The binder covers a mixed surface on its target, a two-component system response regulator from Planctomycetota. Hydrophobic side chains from loops and strands form a patch, with acidic residues and lysines along its borders.

Target sequence: MKKILIVDDESDILLTLGKRLTVAGYSVLTADNGHDAMSLAKSNHPDLIILDIVMPGMEGDEVAGKLKENPQTKNIPVIFLTAILSKSEELGNNHTVADNIVFAKPFEAEELLTEIKTLLCGAATA

Starting design, a 63-residue minibinder: SPSPYEEMDESIREIYIILIRVLIERINKEGGEVRERDLRDLERVISQLAKLEERLRRMRAAQ

Backbone model:
Amino acid sequence: MKKILIVDDESDILLTLGKRLTVAGYSVLTADNGHDAMSLAKSNHPDLIILDIVMPGMEGDEVAGKLKENPQTKNIPVIFLTAILSKSEELGNNHTVADNIVFAKPFEAEELLTEIKTLLCGAATA
Amino acid sequence: SPSPYEEMDESIREIYIILIRVLIERINKEGGEVRERDLRDLERVISQLAKLEERLRRMRAAQ
Repeated sequence: MKKILIVDDESDILLTLGKRLTVAGYSVLTADNGHDAMSLAKSNHPDLIILDIVMPGMEGDEVAGKLKENPQTKNIPVIFLTAILSKSEELGNNHTVADNIVFAKPFEAEELLTEIKTLLCGAATA
Repeated sequence: SPSPYEEMDESIREIYIILIRVLIERINKEGGEVRERDLRDLERVISQLAKLEERLRRMRAAQ
């Protein structure tokens, strides 16, 4: 069973996305701050991390950088979320921005689930 | 060569620049009635970009 860590300071996102991923067959971990996110990533070894890049009081870029710096977590794929983009403002057909995958909030659940499957299958075959 | 942290910071820097462009374009399109949320978000992303650029500068100076 693949394990996904969700990092977002909005409890509604953690609950709703967590429930949707659980129904899709994933094991779900949640964190509402960068310190807990780093701790869970190191101790629970998630297969994928979904990370809000712009959060009050927590810097998503710092978390992402620390994940890449640590040998235990550097290979875990990351999907970024942001409330700043609207769906009509998403760039590119495949949600790719500067070699990172970025989704608007609110997001289409089917598109996010498809991207998760792609990353988890690509990681397995790589 | 850049560290993995530095490479991630560079790519996120580009994401922040794109977000700033999108916010500025949205604000200009709103025709004089600027949503306070958009101004707050713009200020937040500019602040985060500045912190990230300072971090990049410090990492490069230490090399």

The binder's first helix runs from the target's D61–E69 helical stretch, across I53 and F80, to I84, L85 and E89. Its second helix meets the target at I84, V54 and the acidic group of E59, D61 and E62. All structures and outcomes here are computed rather than measured, with binding judged by scoring predicted complexes. Each candidate is made from the best design so far, called the reference, and compared with it.

## Candidate 1: L19->F

With L19->F in the first helix, predicted binding is improved. The leucine touches only the target's I84 and L85, whereas phenylalanine keeps both and also reaches I53, V54 and T82. The larger, flat ring probably fills hydrophobic space that leucine leaves open between two target loops. This candidate becomes the reference.

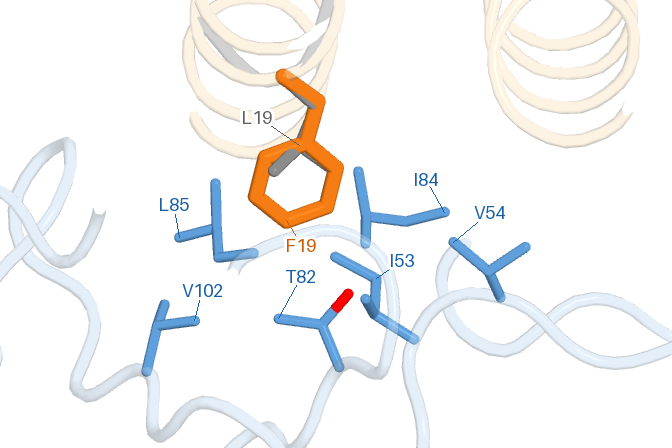
L19->F, with the old side chain in gray, the new one in orange, and target residues I53, V54, T82, I84, L85 and V102 in blue. Here and below, any dashes link polar atoms that lie close in one sampled model; the description keeps to bonds found in a majority of the models.

## Candidate 2: M8->D and E14->M

The first-helix pair M8->D and E14->M is far inferior by the score. Binder M8 lies against target A64, G65 and K68, but aspartate only grazes K68, and nearby binder residues P4 and Y5 lose contacts too. Methionine at position 14 makes less contact with target A98 than glutamate does. A short, charged side chain at position 8 plausibly loosens this end of the helix, although neither change is tested alone.

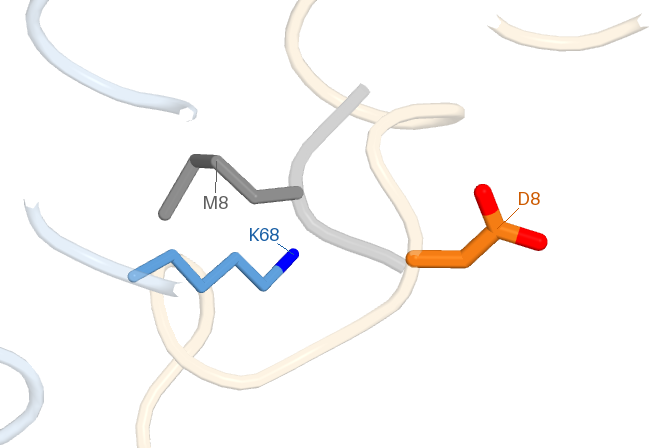
M8->D beside target K68, with the old binder laid onto the new pose.

## Candidate 3: S11->E and I18->F

Combining S11->E and I18->F, both in the first helix, improves predicted binding. Glutamate preserves serine's hydrogen bond to target N100. At position 18, isoleucine meets only target L91, while phenylalanine spans L85, L91 and V97. Binder I15 also gains target F80, and binder F19 gains V102. Wider hydrophobic coverage is a likely reason, but the two contributions cannot be separated. Both changes join F19 in the reference.

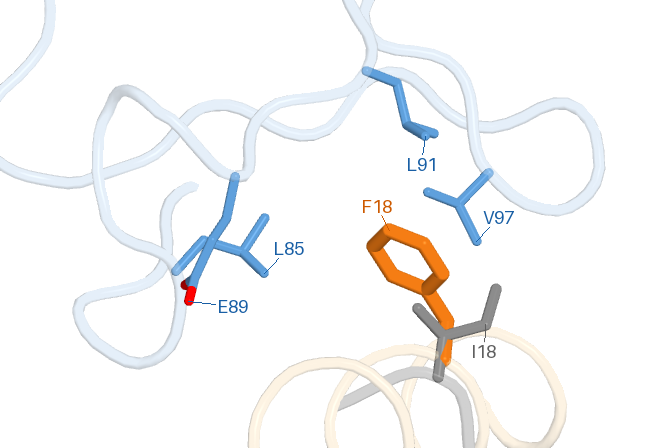
I18->F among target residues L85, E89, L91 and V97.

## Candidate 4: Y5->A and Q48->R

Y5->A in the first helix and Q48->R in the second leave predicted binding about unchanged. Alanine gives up the tyrosine's contacts with target G65 and K66, touching K68 and E69. Arginine turns a marginal glutamine contact into salt bridges with target E59 and D61, while binder P4, M8 and L52 each lose some packing. Gains and losses may cancel, or both may matter little. Neither change is kept.

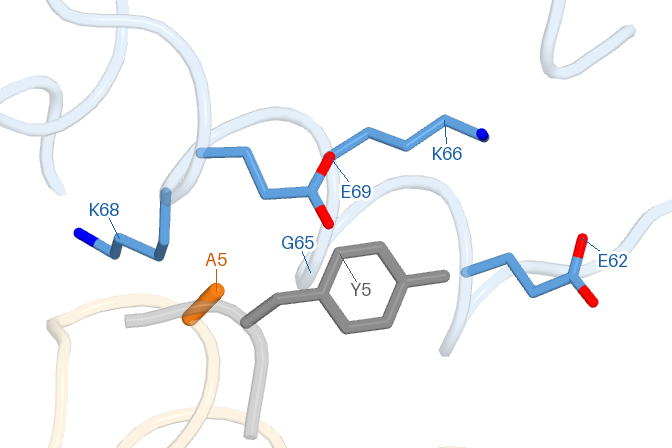
Y5->A near target E62, G65, K66, K68 and E69.

## Candidate 5: D9->N

Predicted binding is reduced by D9->N in the first helix. The aspartate only brushes target D61, whereas asparagine forms a hydrogen bond to its backbone, and binder R55 gains contact with target E62. Removing a negative charge beside an acidic residue would ordinarily look helpful, so the contacts do not explain this result. The reference keeps D9.

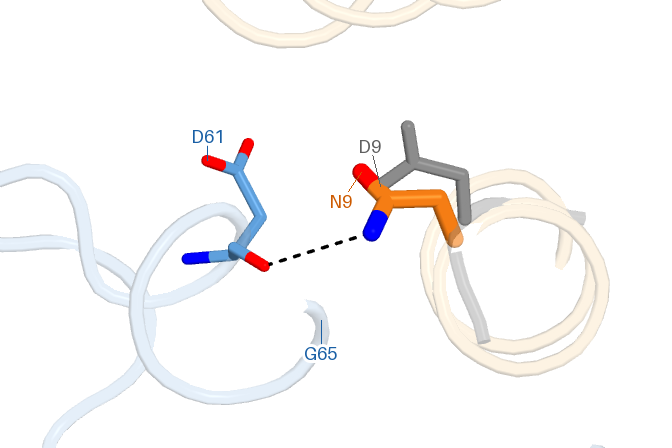
D9->N next to target D61 and G65.

## Candidate 6: Y5->A and L52->V

When Y5->A is paired with L52->V in the second helix, predicted binding is essentially unchanged. Of the tyrosine's target partners, G65, K66 and E69, alanine retains only E69. The shorter valine scarcely reaches target D61, against which leucine rests. This suggests that neither large side chain is essential. The reference stays as it is.

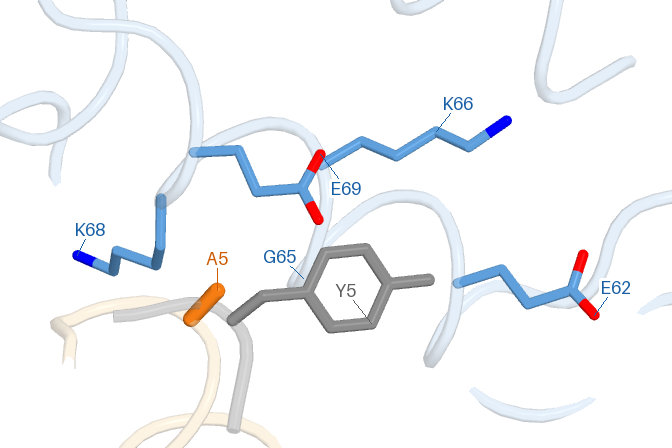
Y5->A with the target's E62, G65, K66, K68 and E69.

## Candidate 7: R26->K and V45->F

The candidate carrying R26->K in the first helix and V45->F in the second is inferior by the score. Arginine makes a hydrogen bond to the backbone of target I84 and a salt bridge with E89; lysine makes neither and merely skims S86. Phenylalanine adds target T82 to valine's contact with I84, but binder F18 loses L85 and binder F19 loses I53. Lysine may lack the reach and branched hydrogen-bonding group needed here, though the new ring could also disturb packing.

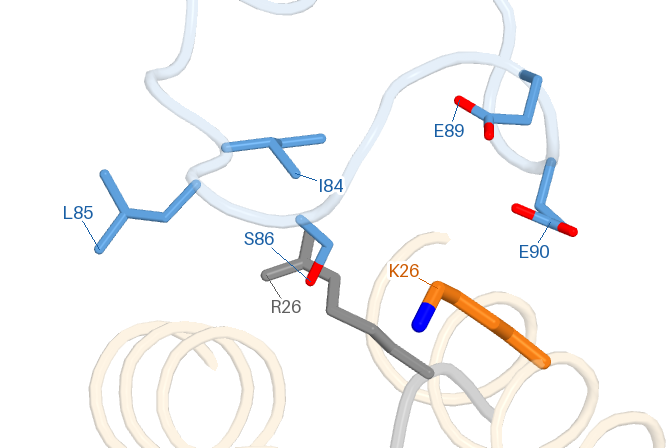
R26->K beside target I84, L85, S86, E89 and E90.

## Candidate 8: R44->H

R44->H, in the second helix, is about level with the reference by the score. Arginine extends along target V54, M55 and P56, while histidine touches V54 alone. The arginine makes no salt bridge with the target, which may be why its charge and length seem dispensable. The change is not carried forward.

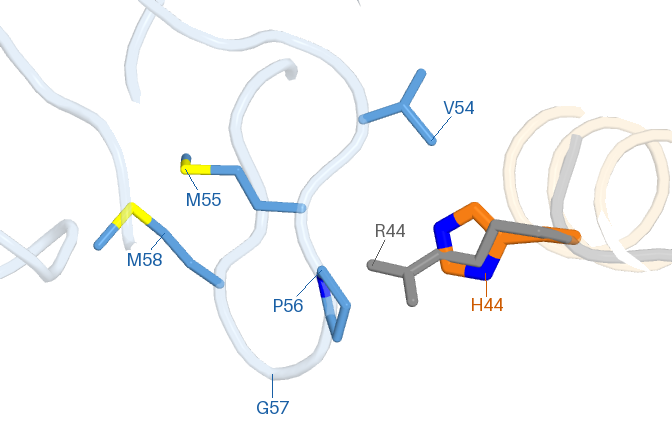
R44->H along the target stretch from V54 to M58.

## Candidate 9: R26->V

With R26->V alone, predicted binding is greatly reduced. The binder cannot be placed reliably on the target, so no new contacts can be described. Valine is short and nonpolar, unable to replace arginine's hydrogen bond to the target's I84 backbone or its salt bridge with E89. These interactions probably anchor this end of the first helix.

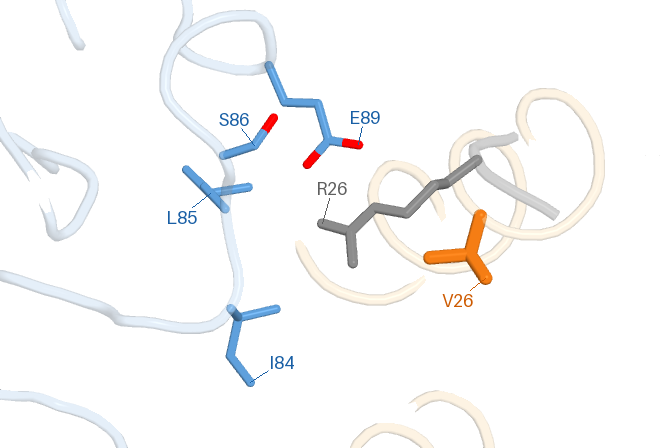
R26->V near target I84, L85, S86 and E89, with the candidate laid onto the earlier design's pose.

## Candidate 10: R55->Y

Making R55->Y in the second helix sharply reduces predicted binding. Arginine's salt bridge with target D61 disappears, and tyrosine finds no consistent partner. Binder L52 also loses its contact with D61. A neutral aromatic ring appears to be a poor substitute for a flexible, positive side chain at this acidic edge.

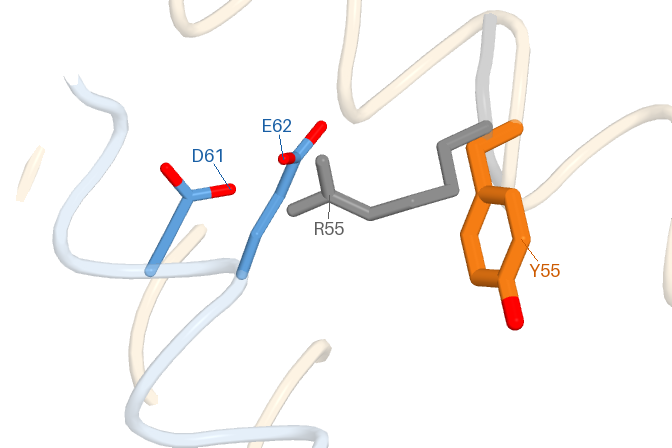
R55->Y with target D61 and E62.

## Candidate 11: V22->L and R37->Y

Together, V22->L in the first helix and R37->Y in the second reduce predicted binding. Valine sits against target L85 and E89, whereas leucine meets L91. Tyrosine loses arginine's faint contact with target A83. Binder F18 and F19 shed some packing, and binder R26 loses its hydrogen bond to target I84. The longer leucine may displace its neighbours, but its effect is not isolated.

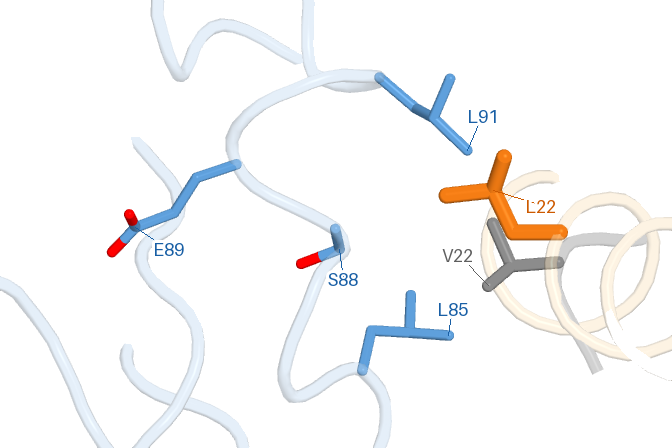
V22->L among target L85, S88, E89 and L91.

## Candidate 12: P4->A and R26->P

P4->A and R26->P, at opposite ends of the first helix, give a candidate far inferior by the score. In the reference, binder P4 touches target K68 and binder R26 holds I84 and E89; for the candidate, no trustworthy arrangement emerges. Proline cannot make arginine's polar interactions and tends to break helices. Given the result for R26->V, position 26 could account for the loss, leaving the effect of P4->A unknown.

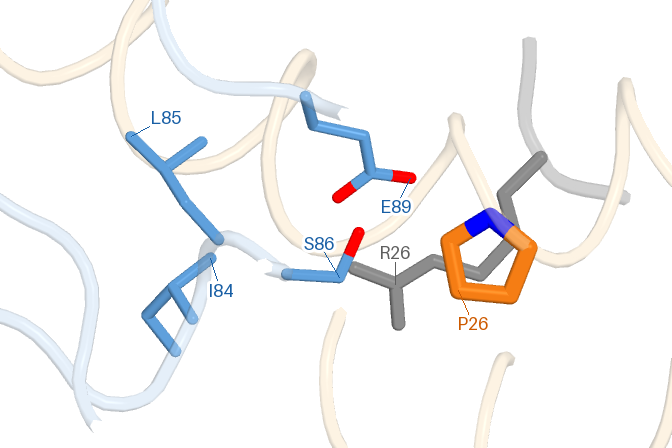
R26->P near target I84, L85, S86 and E89, with the candidate superimposed on the earlier design's pose.

## Candidate 13: V22->A and L23->Y

Predicted binding is much reduced with the adjacent first-helix changes V22->A and L23->Y. Alanine loses valine's contacts with target L85 and E89 and only just reaches E90. Tyrosine lies on target L85, where leucine lies on I84. Binder Y16 also loses its packing and hydrogen bond with target D61, and binder F18 loses L85. Shrinking one side chain while enlarging the next may unseat the helix, though either change could be responsible.

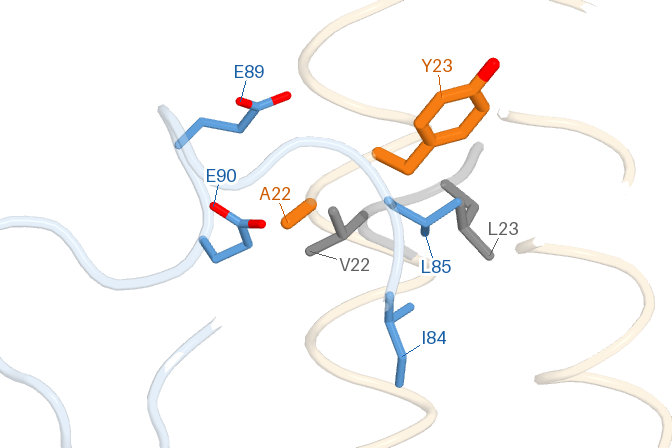
V22->A and L23->Y beside target I84, L85, E89 and E90.

## Candidate 14: E14->W and L23->V

After E14->W and L23->V in the first helix, predicted binding is roughly unchanged. Position 14's contact with target A98 becomes marginal despite tryptophan's size, as does position 23's contact with target I84. Both contacts seem to be peripheral. Neither change enters the reference.

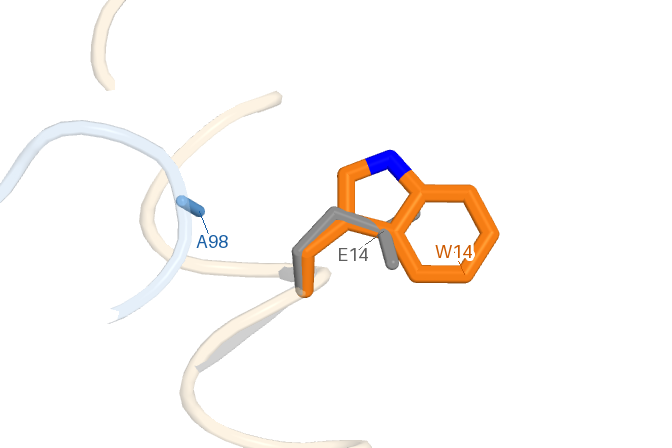
E14->W next to target A98.

## Candidate 15: F19->W and Q48->Y

F19->W in the first helix, with Q48->Y in the second, is markedly inferior by the score. Tryptophan keeps target V54, I84 and L85 but loses I53, T82 and V102. Tyrosine trades glutamine's light contacts around target E59 for packing against V54. Binder R26 loses its hydrogen bond to target I84, and binder I15 and Y16 each give up a packing contact. Tryptophan may be too bulky for the space phenylalanine fills, although the tyrosine may share the blame.

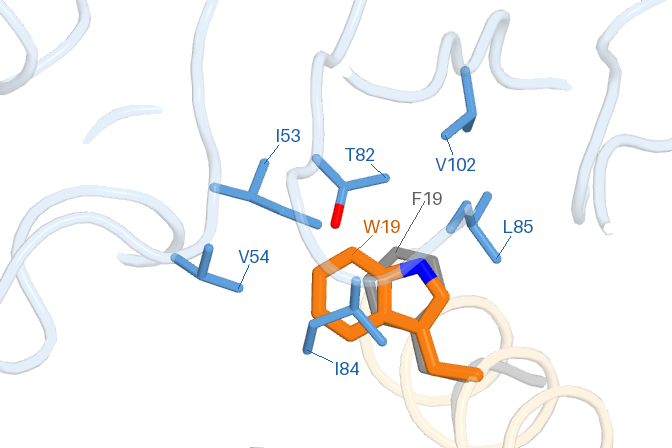
F19->W among target I53, V54, T82, I84, L85 and V102.

## Candidate 16: F19->I

On its own, F19->I greatly reduces predicted binding. Like the starting leucine, isoleucine reaches only target I84 and L85, giving up I53, V54, T82 and V102. Binder V45 also loses target I84. Hydrophobic character alone appears insufficient here without the ring's reach and shape.

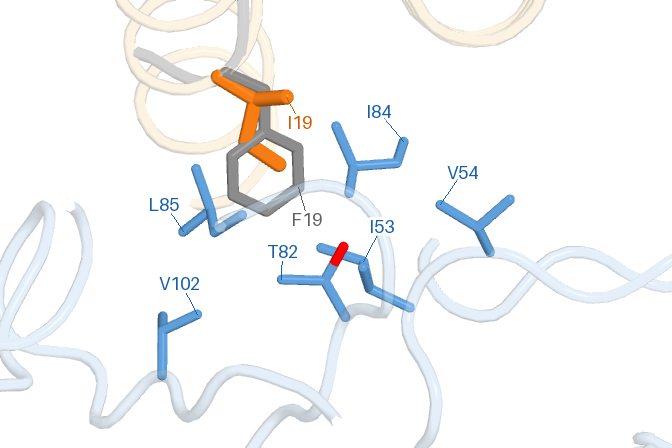
F19->I with target I53, V54, T82, I84, L85 and V102.

## Candidate 17: E11->W and F19->M

With E11->W and F19->M in the first helix, predicted binding is strongly reduced. The modelled placement is too uncertain to assign contacts. The changes remove both the glutamate that hydrogen-bonds to target N100 and the ring that bridges target I53 and I84. Flexible methionine may fill that space poorly, but the bulky tryptophan could also contribute.

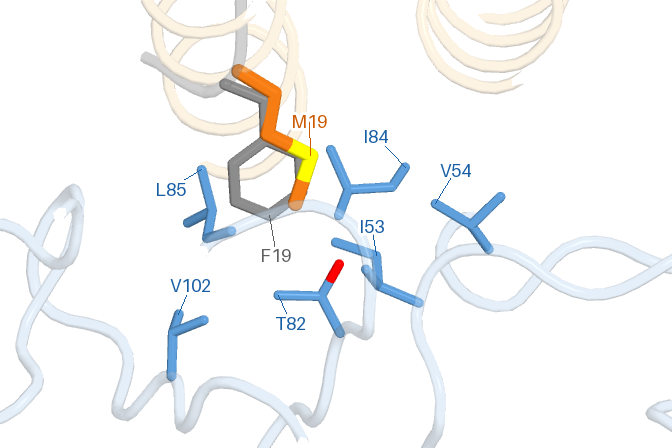
F19->M near target I53, V54, T82, I84, L85 and V102, with the candidate laid onto the earlier design's pose.

## The resulting design

Candidate 3 is the best overall, carrying S11->E, I18->F and L19->F. It is far superior to the starting design by the score, and its interface is predicted with confidence.

Final sequence: SPSPYEEMDEEIREIYIFFIRVLIERINKEGGEVRERDLRDLERVISQLAKLEERLRRMRAAQ

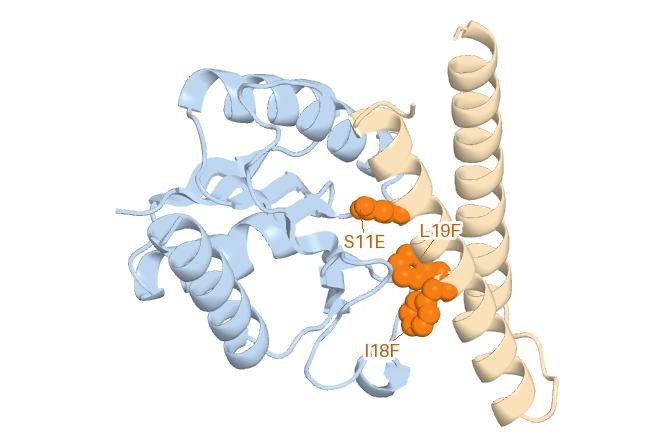
The whole final complex, with the target in pale blue, the binder in pale orange, and the side chains from S11->E, I18->F and L19->F as orange spheres.

## What this target wants from a binder

The predictions favor a closely fitted hydrophobic face on the first helix. The clearest preference is phenylalanine at binder position 19, spanning target I53, V54, T82, I84, L85 and V102. Leucine and isoleucine are inferior by the score, as are tryptophan and methionine in paired changes. Binder I12 and I15 cover target I53 and F80, and binder Y16 hydrogen-bonds to D61. Binder F18, over target L85, L91 and V97, is favored together with E11, which hydrogen-bonds to target N100.

At the borders, the predictions favor arginine at binder position 26, for target E89 and the I84 backbone, and at position 55, for target D61. Evidence from paired changes also supports keeping binder M8 and V22. Binder position 44 tolerates histidine, and positions 5, 14, 23, 48 and 52 accept some paired changes without predicted gain.

The changes to avoid are replacing binder F19, R26 or R55, and making D9->N. With less certainty, the predictions also argue against aspartate at position 8, a different size at 22, and aromatic bulk at 23, 45 or 48.